Student: The target is a cold-shock DNA-binding domain protein from Pediococcus. The site in question spans aromatic-rich strands, neighbouring loops and a short helix. The binder is a nanobody, numbered sequentially rather than by an antibody scheme.

Target: MGNLETGTVTSFDKTKGYGFIELDNGEKAFVHYSAVQSDDFKTLDENEVVQLMVAEGPKGLVAVKVFRKGEQD

Starting nanobody: EVQLQASGGGLVQPGGSLRLSCAASGITYNIIAMSWYRQAPGKQREVVATIALYGFTYYQDSVEGRFTISRDMAKNTVYLQMNSLKPEDTAVYFCNADRERGGITEYWGQGTQVTVSS

Predicted complex (target, then binder):
Amino acid sequence: MGNLETGTVTSFDKTKGYGFIELDNGEKAFVHYSAVQSDDFKTLDENEVVQLMVAEGPKGLVAVKVFRKGEQD
Amino acid sequence: EVQLQASGGGLVQPGGSLRLSCAASGITYNIIAMSWYRQAPGKQREVVATIALYGFTYYQDSVEGRFTISRDMAKNTVYLQMNSLKPEDTAVYFCNADRERGGITEYWGQGTQVTVSS
């Protein structure tokens, strides 16, 4: 998929650097902090609305790029 | 319910190596990450390394380059290879698993003592 999706962070462990984003269609994507497109704050907050690119992984959707509100070019 | 059994601790001289093992049993589907934590006397328990879905790994800065986390999917076992051990690595090491079902639930194993002493 090359299109941006909109999703809500349902959980994110700031110490371990991973969590899940629920897309508007109800699908859940695994997110690692390295997918966050920010030089300053590679973190996410629970209930934060983000845009993301997803890909299919062996166990479901994976967030490949995550853009926090105001972080897009 | 996830059951975790950690082993492999011991007494070692500085510069030595140990390999910790953590075997998961019970209901192990939807485990999304497994981690090693450690706790030294009088200190807070801290994450040392995590291995997550799709092979993502995380290391605490103080151990990066010395410790390696890996997983044997066939045995439901996670390993922590600890090289170049230092006295400050002395702690009780705990295995941890995160399972996702409508939220993340943590499971803990019993600790295994690692002592690095000259």

Tutor: All structures and binding changes here are computed, not measured in a laboratory. The starting nanobody has no reliable predicted placement on the target.

Student: Would G102→S in CDR3 make a stronger or weaker candidate?

Tutor: Stronger, by prediction, so it becomes the current lead. S102 makes no lasting target contact. Serine may restrain a loop that glycine leaves flexible, but contacts don't explain the gain.

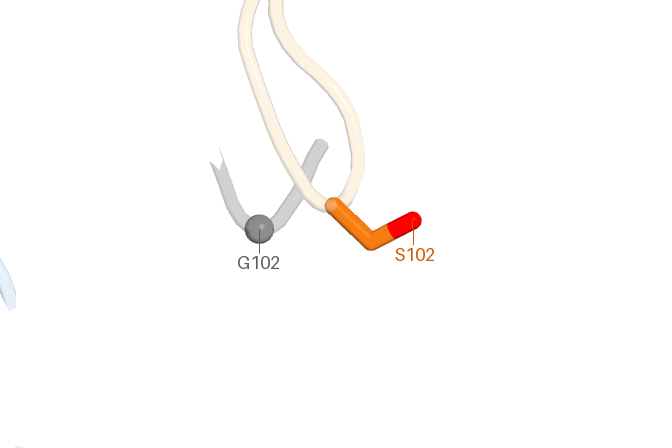
G102→S, with the old side chain gray and the new orange; target residues, blue in close-ups, are too distant to draw here. Throughout, dashed lines are the polar contacts of just the one model drawn; the description keeps to bonds found in a majority of the models.

Student: Could E100→Y in CDR3 boost affinity?

Tutor: No, predicted binding falls sharply. E100 rests against target F20 and forms a salt bridge with target K28. Tyrosine lacks that negative charge, which may be why no convincing complex emerges.

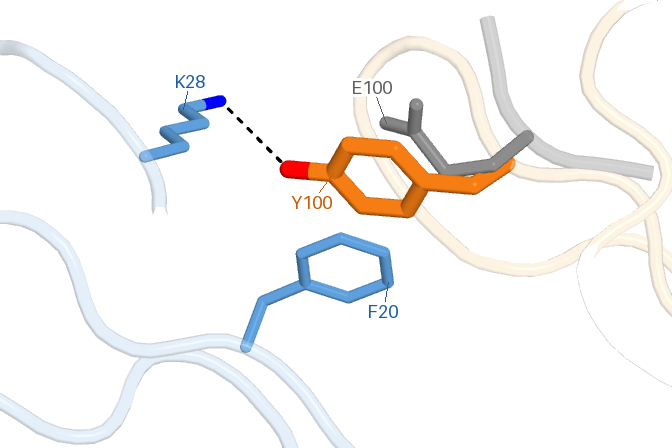
E100→Y beside target F20 and K28.

Student: Up, down or flat: binding after I32→W in CDR1?

Tutor: Far down, as modelled. I32 nestles against target Y18 and F20. With tryptophan the placement becomes uncertain, suggesting too little room for its rings.

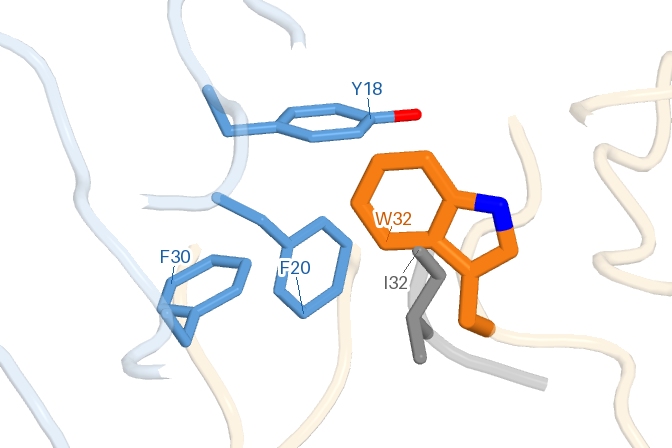
I32→W beside target Y18, F20 and F30.

Student: Could N96→D in CDR3 cost some grip?

Tutor: Yes, the predicted grip loosens greatly, with no dependable pose. N96 hydrogen-bonds to target K16. Aspartate might seem ideal beside lysine, but binder D98 already pairs with it, so another charge may crowd the spot.

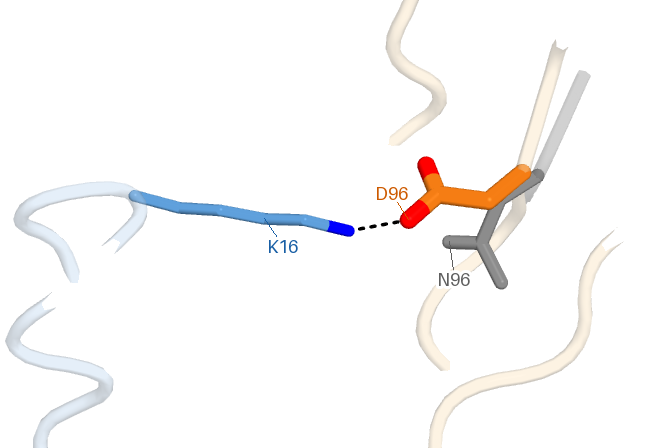
N96→D beside target K16.

Student: Is I32→Y + L53→I + Y54→E a stronger or weaker candidate?

Tutor: Much weaker, by prediction, and its placement is unresolved. In the current lead, I32 meets target Y18 and F20, and CDR2's L53 meets target F30. Y54 lies against target F30, P58 and V62 and hydrogen-bonds to the backbone of K59 and G60. Glutamate seems ill suited to that nonpolar surface, but any of the mutations could be responsible.

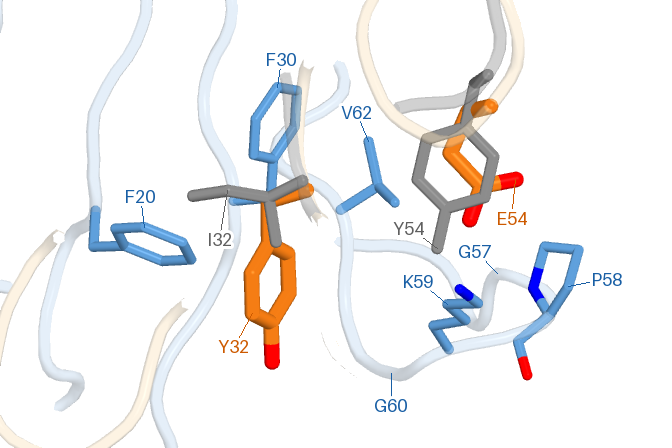
Y54→E and I32→Y with target F20, F30, P58 and V62.

Student: Could A33→F in CDR1 boost binding?

Tutor: No, a large drop is predicted, without a settled pose. The methyl of A33 touches target Y18, probably leaving no space for a ring.

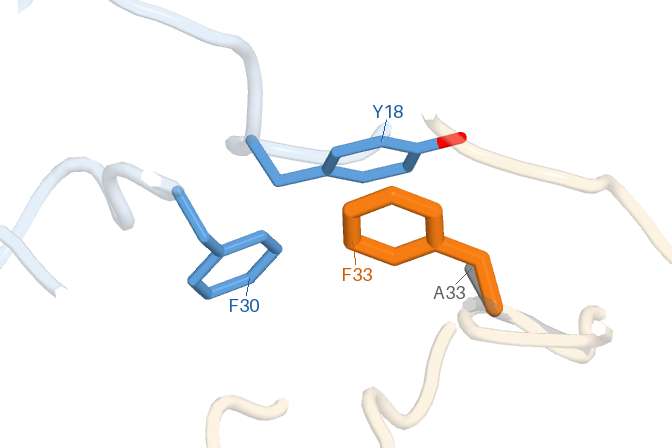
A33→F laid onto the earlier design's pose, with target Y18 and F30.

Student: Up, down or flat after A52→F in CDR2?

Tutor: Steeply down, as computed. A52 sits against target F30, and the variant cannot be placed reliably. Again, a small residue probably permits a close approach.

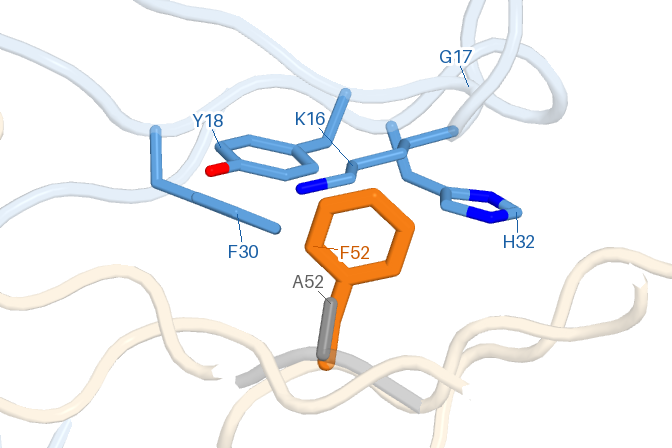
A52→F laid onto the earlier design's pose, near target Y18, F30 and H32.

Student: Could T28→V + F56→L + E100→F cost grip?

Tutor: Yes, the modelled grip loosens and the pose becomes doubtful. T28 in CDR1 has no steady partner, F56 in CDR2 touches target F30 and H32, and E100 engages target F20 and K28. Losing the salt bridge would fit E100→Y, but this design doesn't isolate it.

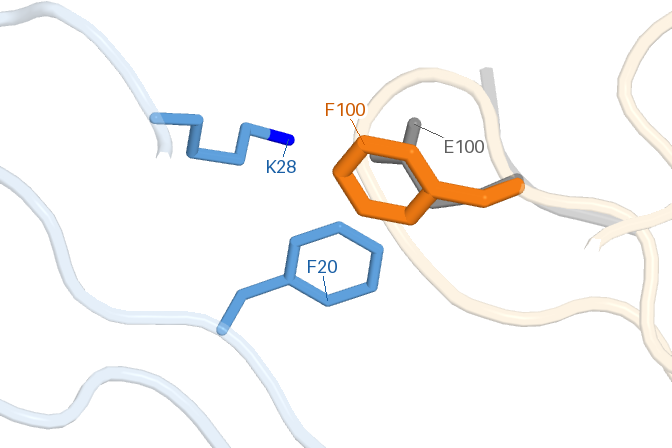
E100→F laid onto the earlier design's pose, with target F20 and K28.

Student: Would T57→K in CDR2 be stronger or weaker?

Tutor: Far weaker, the prediction says, with no clear docking. T57 hydrogen-bonds to target H32 through backbone, which a side-chain swap could preserve, so the contact doesn't explain the loss.

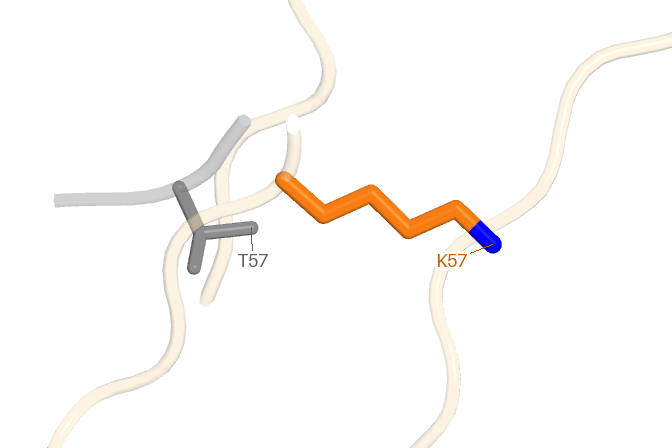
T57→K, with no target residue near enough to draw.

Student: Could T50→E in CDR2 raise affinity?

Tutor: No, expected affinity drops heavily, and the pose is uncertain. T50 rests against target K16. Despite its complementary charge, glutamate may be too long, or too near binder D98.

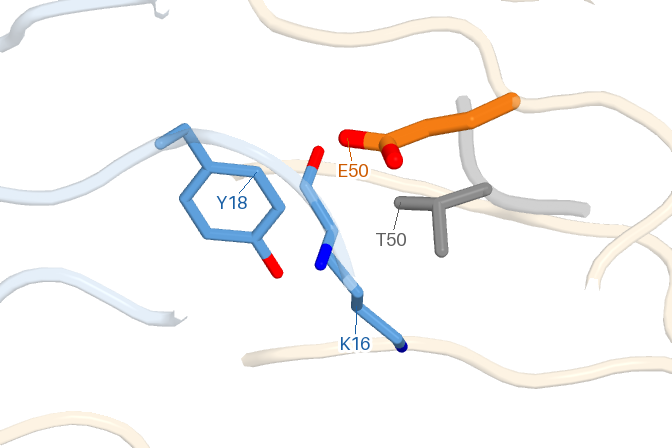
T50→E beside target K16 and Y18.

Student: Up, down or flat after Y29→S + N30→E + Y58→K?

Tutor: Far up, by prediction, and all three join G102→S in the current lead. In CDR1, Y29 only grazes target K59, whereas S29 makes a backbone hydrogen bond to it. Position 30 has no steady contact either way. In CDR2, K58 keeps the tyrosine's contacts with target K16, G17 and Y33 but drops T15. No mutation can be credited alone.

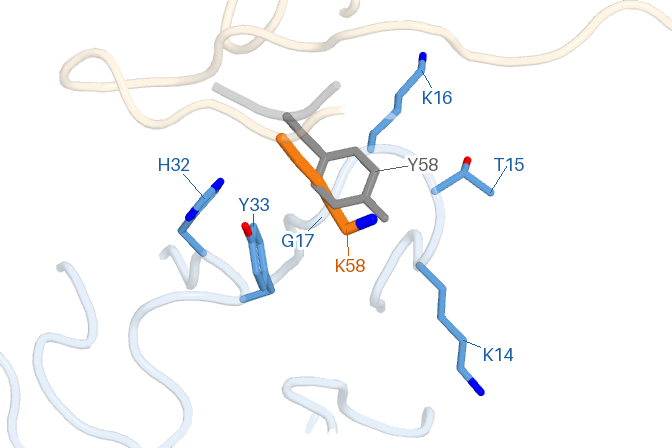
Y58→K near target T15, K16, G17 and Y33.

Student: Could S29→K + T50→Y + Y54→T loosen the grip?

Tutor: Yes, severely in the model, leaving no trustworthy pose. In the current lead, S29 and Y54 hydrogen-bond to target K59, Y54 covers target P58 and V62, and T50 meets target K16. Crowding at 50 or losing the ring at 54 are plausible causes.

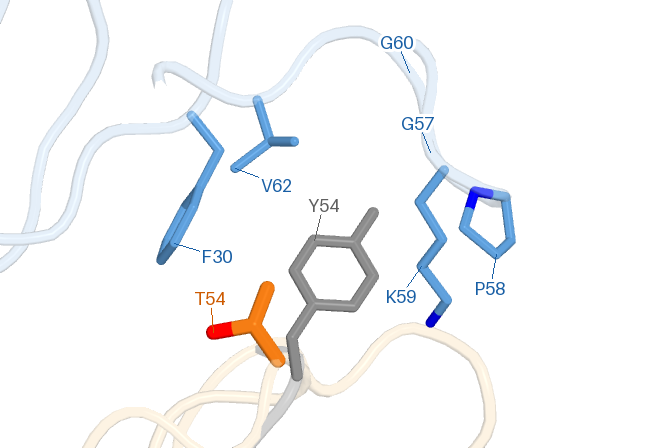
Y54→T laid onto the earlier design's pose, near target P58, K59 and V62.

Student: Is I104→L in CDR3 stronger or weaker?

Tutor: Neither; it is predicted to be about equivalent, so I104 stays. Isoleucine brushes target Y18 and F20, and leucine only Y18, so little seems to be at stake in this swap.

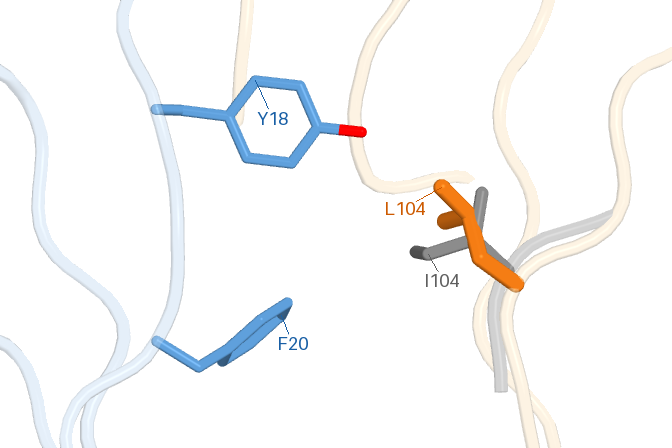
I104→L beside target Y18 and F20.

Student: Could S29→T + I31→N + D98→N boost binding?

Tutor: No, computed binding is much poorer and the placement unclear. S29 bonds to target K59, while CDR1's I31 has no steady partner. D98 in CDR3 forms a salt bridge with target K16 and both touches and hydrogen-bonds to target Y18. Its lost charge is a suspect, though not isolated.

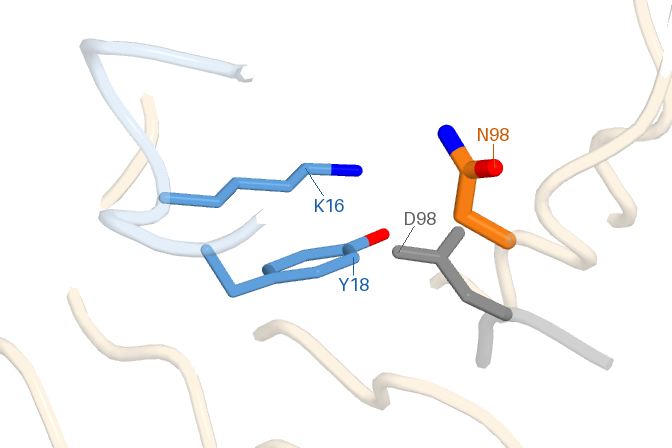
D98→N beside target K16 and Y18.

Student: Up, down or flat after D98→M alone?

Tutor: Far down, as modelled. Methionine merely skims target K16 and Y18, losing the salt bridge and hydrogen bond. Binder T50, Y54 and K58 gain contacts with target Y18, G57 and T15 respectively, apparently without making up for them.

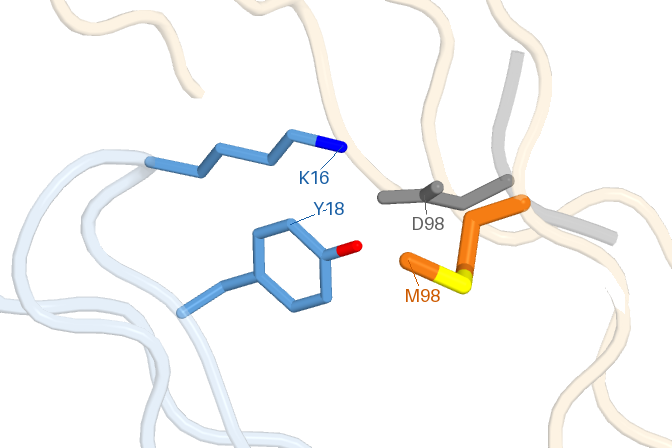
D98→M beside target K16 and Y18.

Student: Could F56→L alone cost grip?

Tutor: No, the predicted grip tightens, and this becomes the current lead. Leucine keeps target H32 but gives up F30, while binder L53 gains contact with target K59. A smaller side chain may let CDR2 settle better. This mutation also appears in an earlier losing trio, so a group's result needn't describe each member.

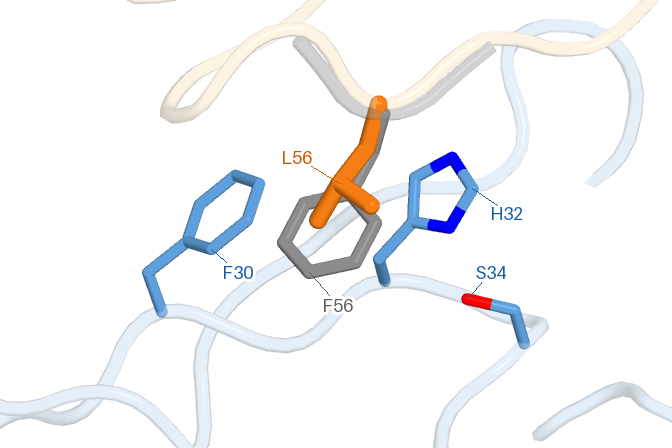
F56→L beside target F30, H32 and S34.

Student: Would S29→F + K58→Y + I104→T be stronger or weaker?

Tutor: Much weaker, by prediction. Positions 29 and 104 lose their faint contacts, while Y58 regains target T15. Elsewhere, D98 stops packing against target Y18, and E100 loses target F20 and K28. That suggests CDR3 is displaced, though by which mutation is unclear.

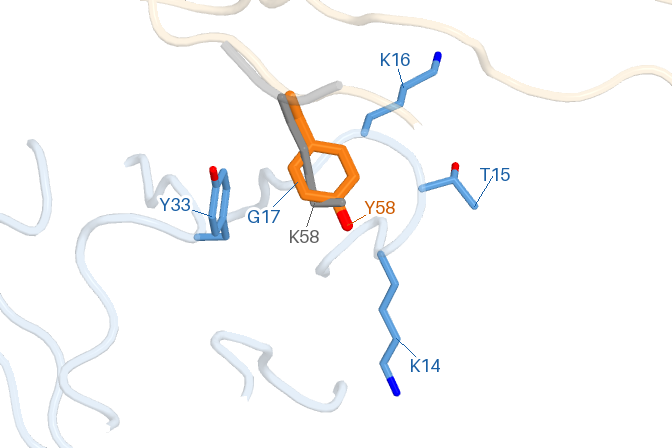
K58→Y near target T15, K16, G17 and Y33.

Student: Could T50→S + L56→F + I104→F boost affinity?

Tutor: No, predicted affinity falls a long way. S50 adds a hydrogen bond to target K16's backbone, F56 regains target F30, and F104 lies against target S11, Y18 and F20. Binder Y54 and K58 also gain contacts, while L53 loses target K59. Undoing F56→L may contribute, but the contacts don't explain so large a loss.

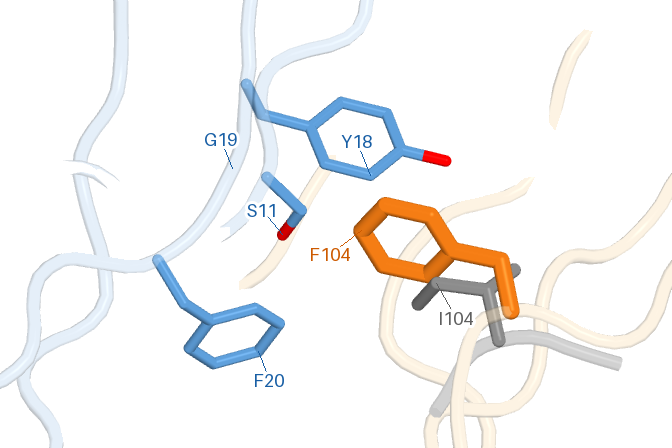
I104→F beside target S11, Y18, G19 and F20.

Student: Which design is best overall?

Tutor: The one carrying Y29→S + N30→E + F56→L + Y58→K + G102→S. It is predicted to bind far better than the start, with a confidently modelled interface.

Its sequence: EVQLQASGGGLVQPGGSLRLSCAASGITSEIIAMSWYRQAPGKQREVVATIALYGLTKYQDSVEGRFTISRDMAKNTVYLQMNSLKPEDTAVYFCNADRERSGITEYWGQGTQVTVSS

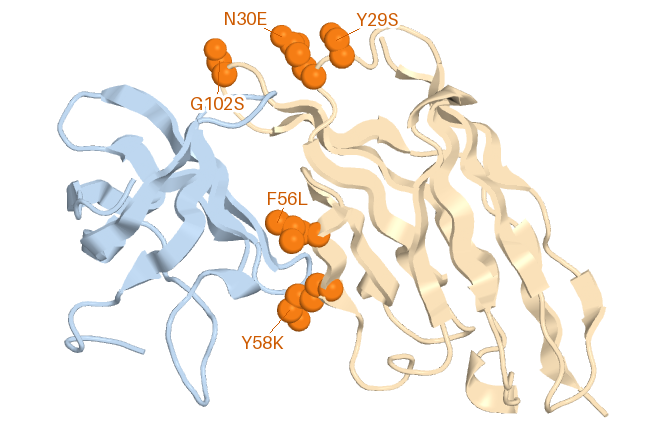
The final complex, with the target pale blue, the binder pale orange and side chains that differ from the start as orange spheres.

Student: What does this target want from a binder?

Tutor: The predictions favor surrounding target K16 with acidic D98 and E106, neutral hydrogen-bonding N96 and Y37, and compact T50 and V47, with K58 alongside. They favor glutamate at binder position 100 for target K28 and F20.

Over target Y18, F20, F30 and H32, they favor modest nonpolar side chains: binder I32, A33, A52, L53 and L56. Binder Y54 supplies a ring and a hydrogen bond at the target's P58 and K59 loop. Serine is preferred to glycine at binder position 102, and threonine to lysine at 57.

They disfavor large rings at binder positions 32, 33 and 52, extra acids at 50 and 96, and removing the acids at 98 and 100. More contacts alone do not ensure better predicted binding.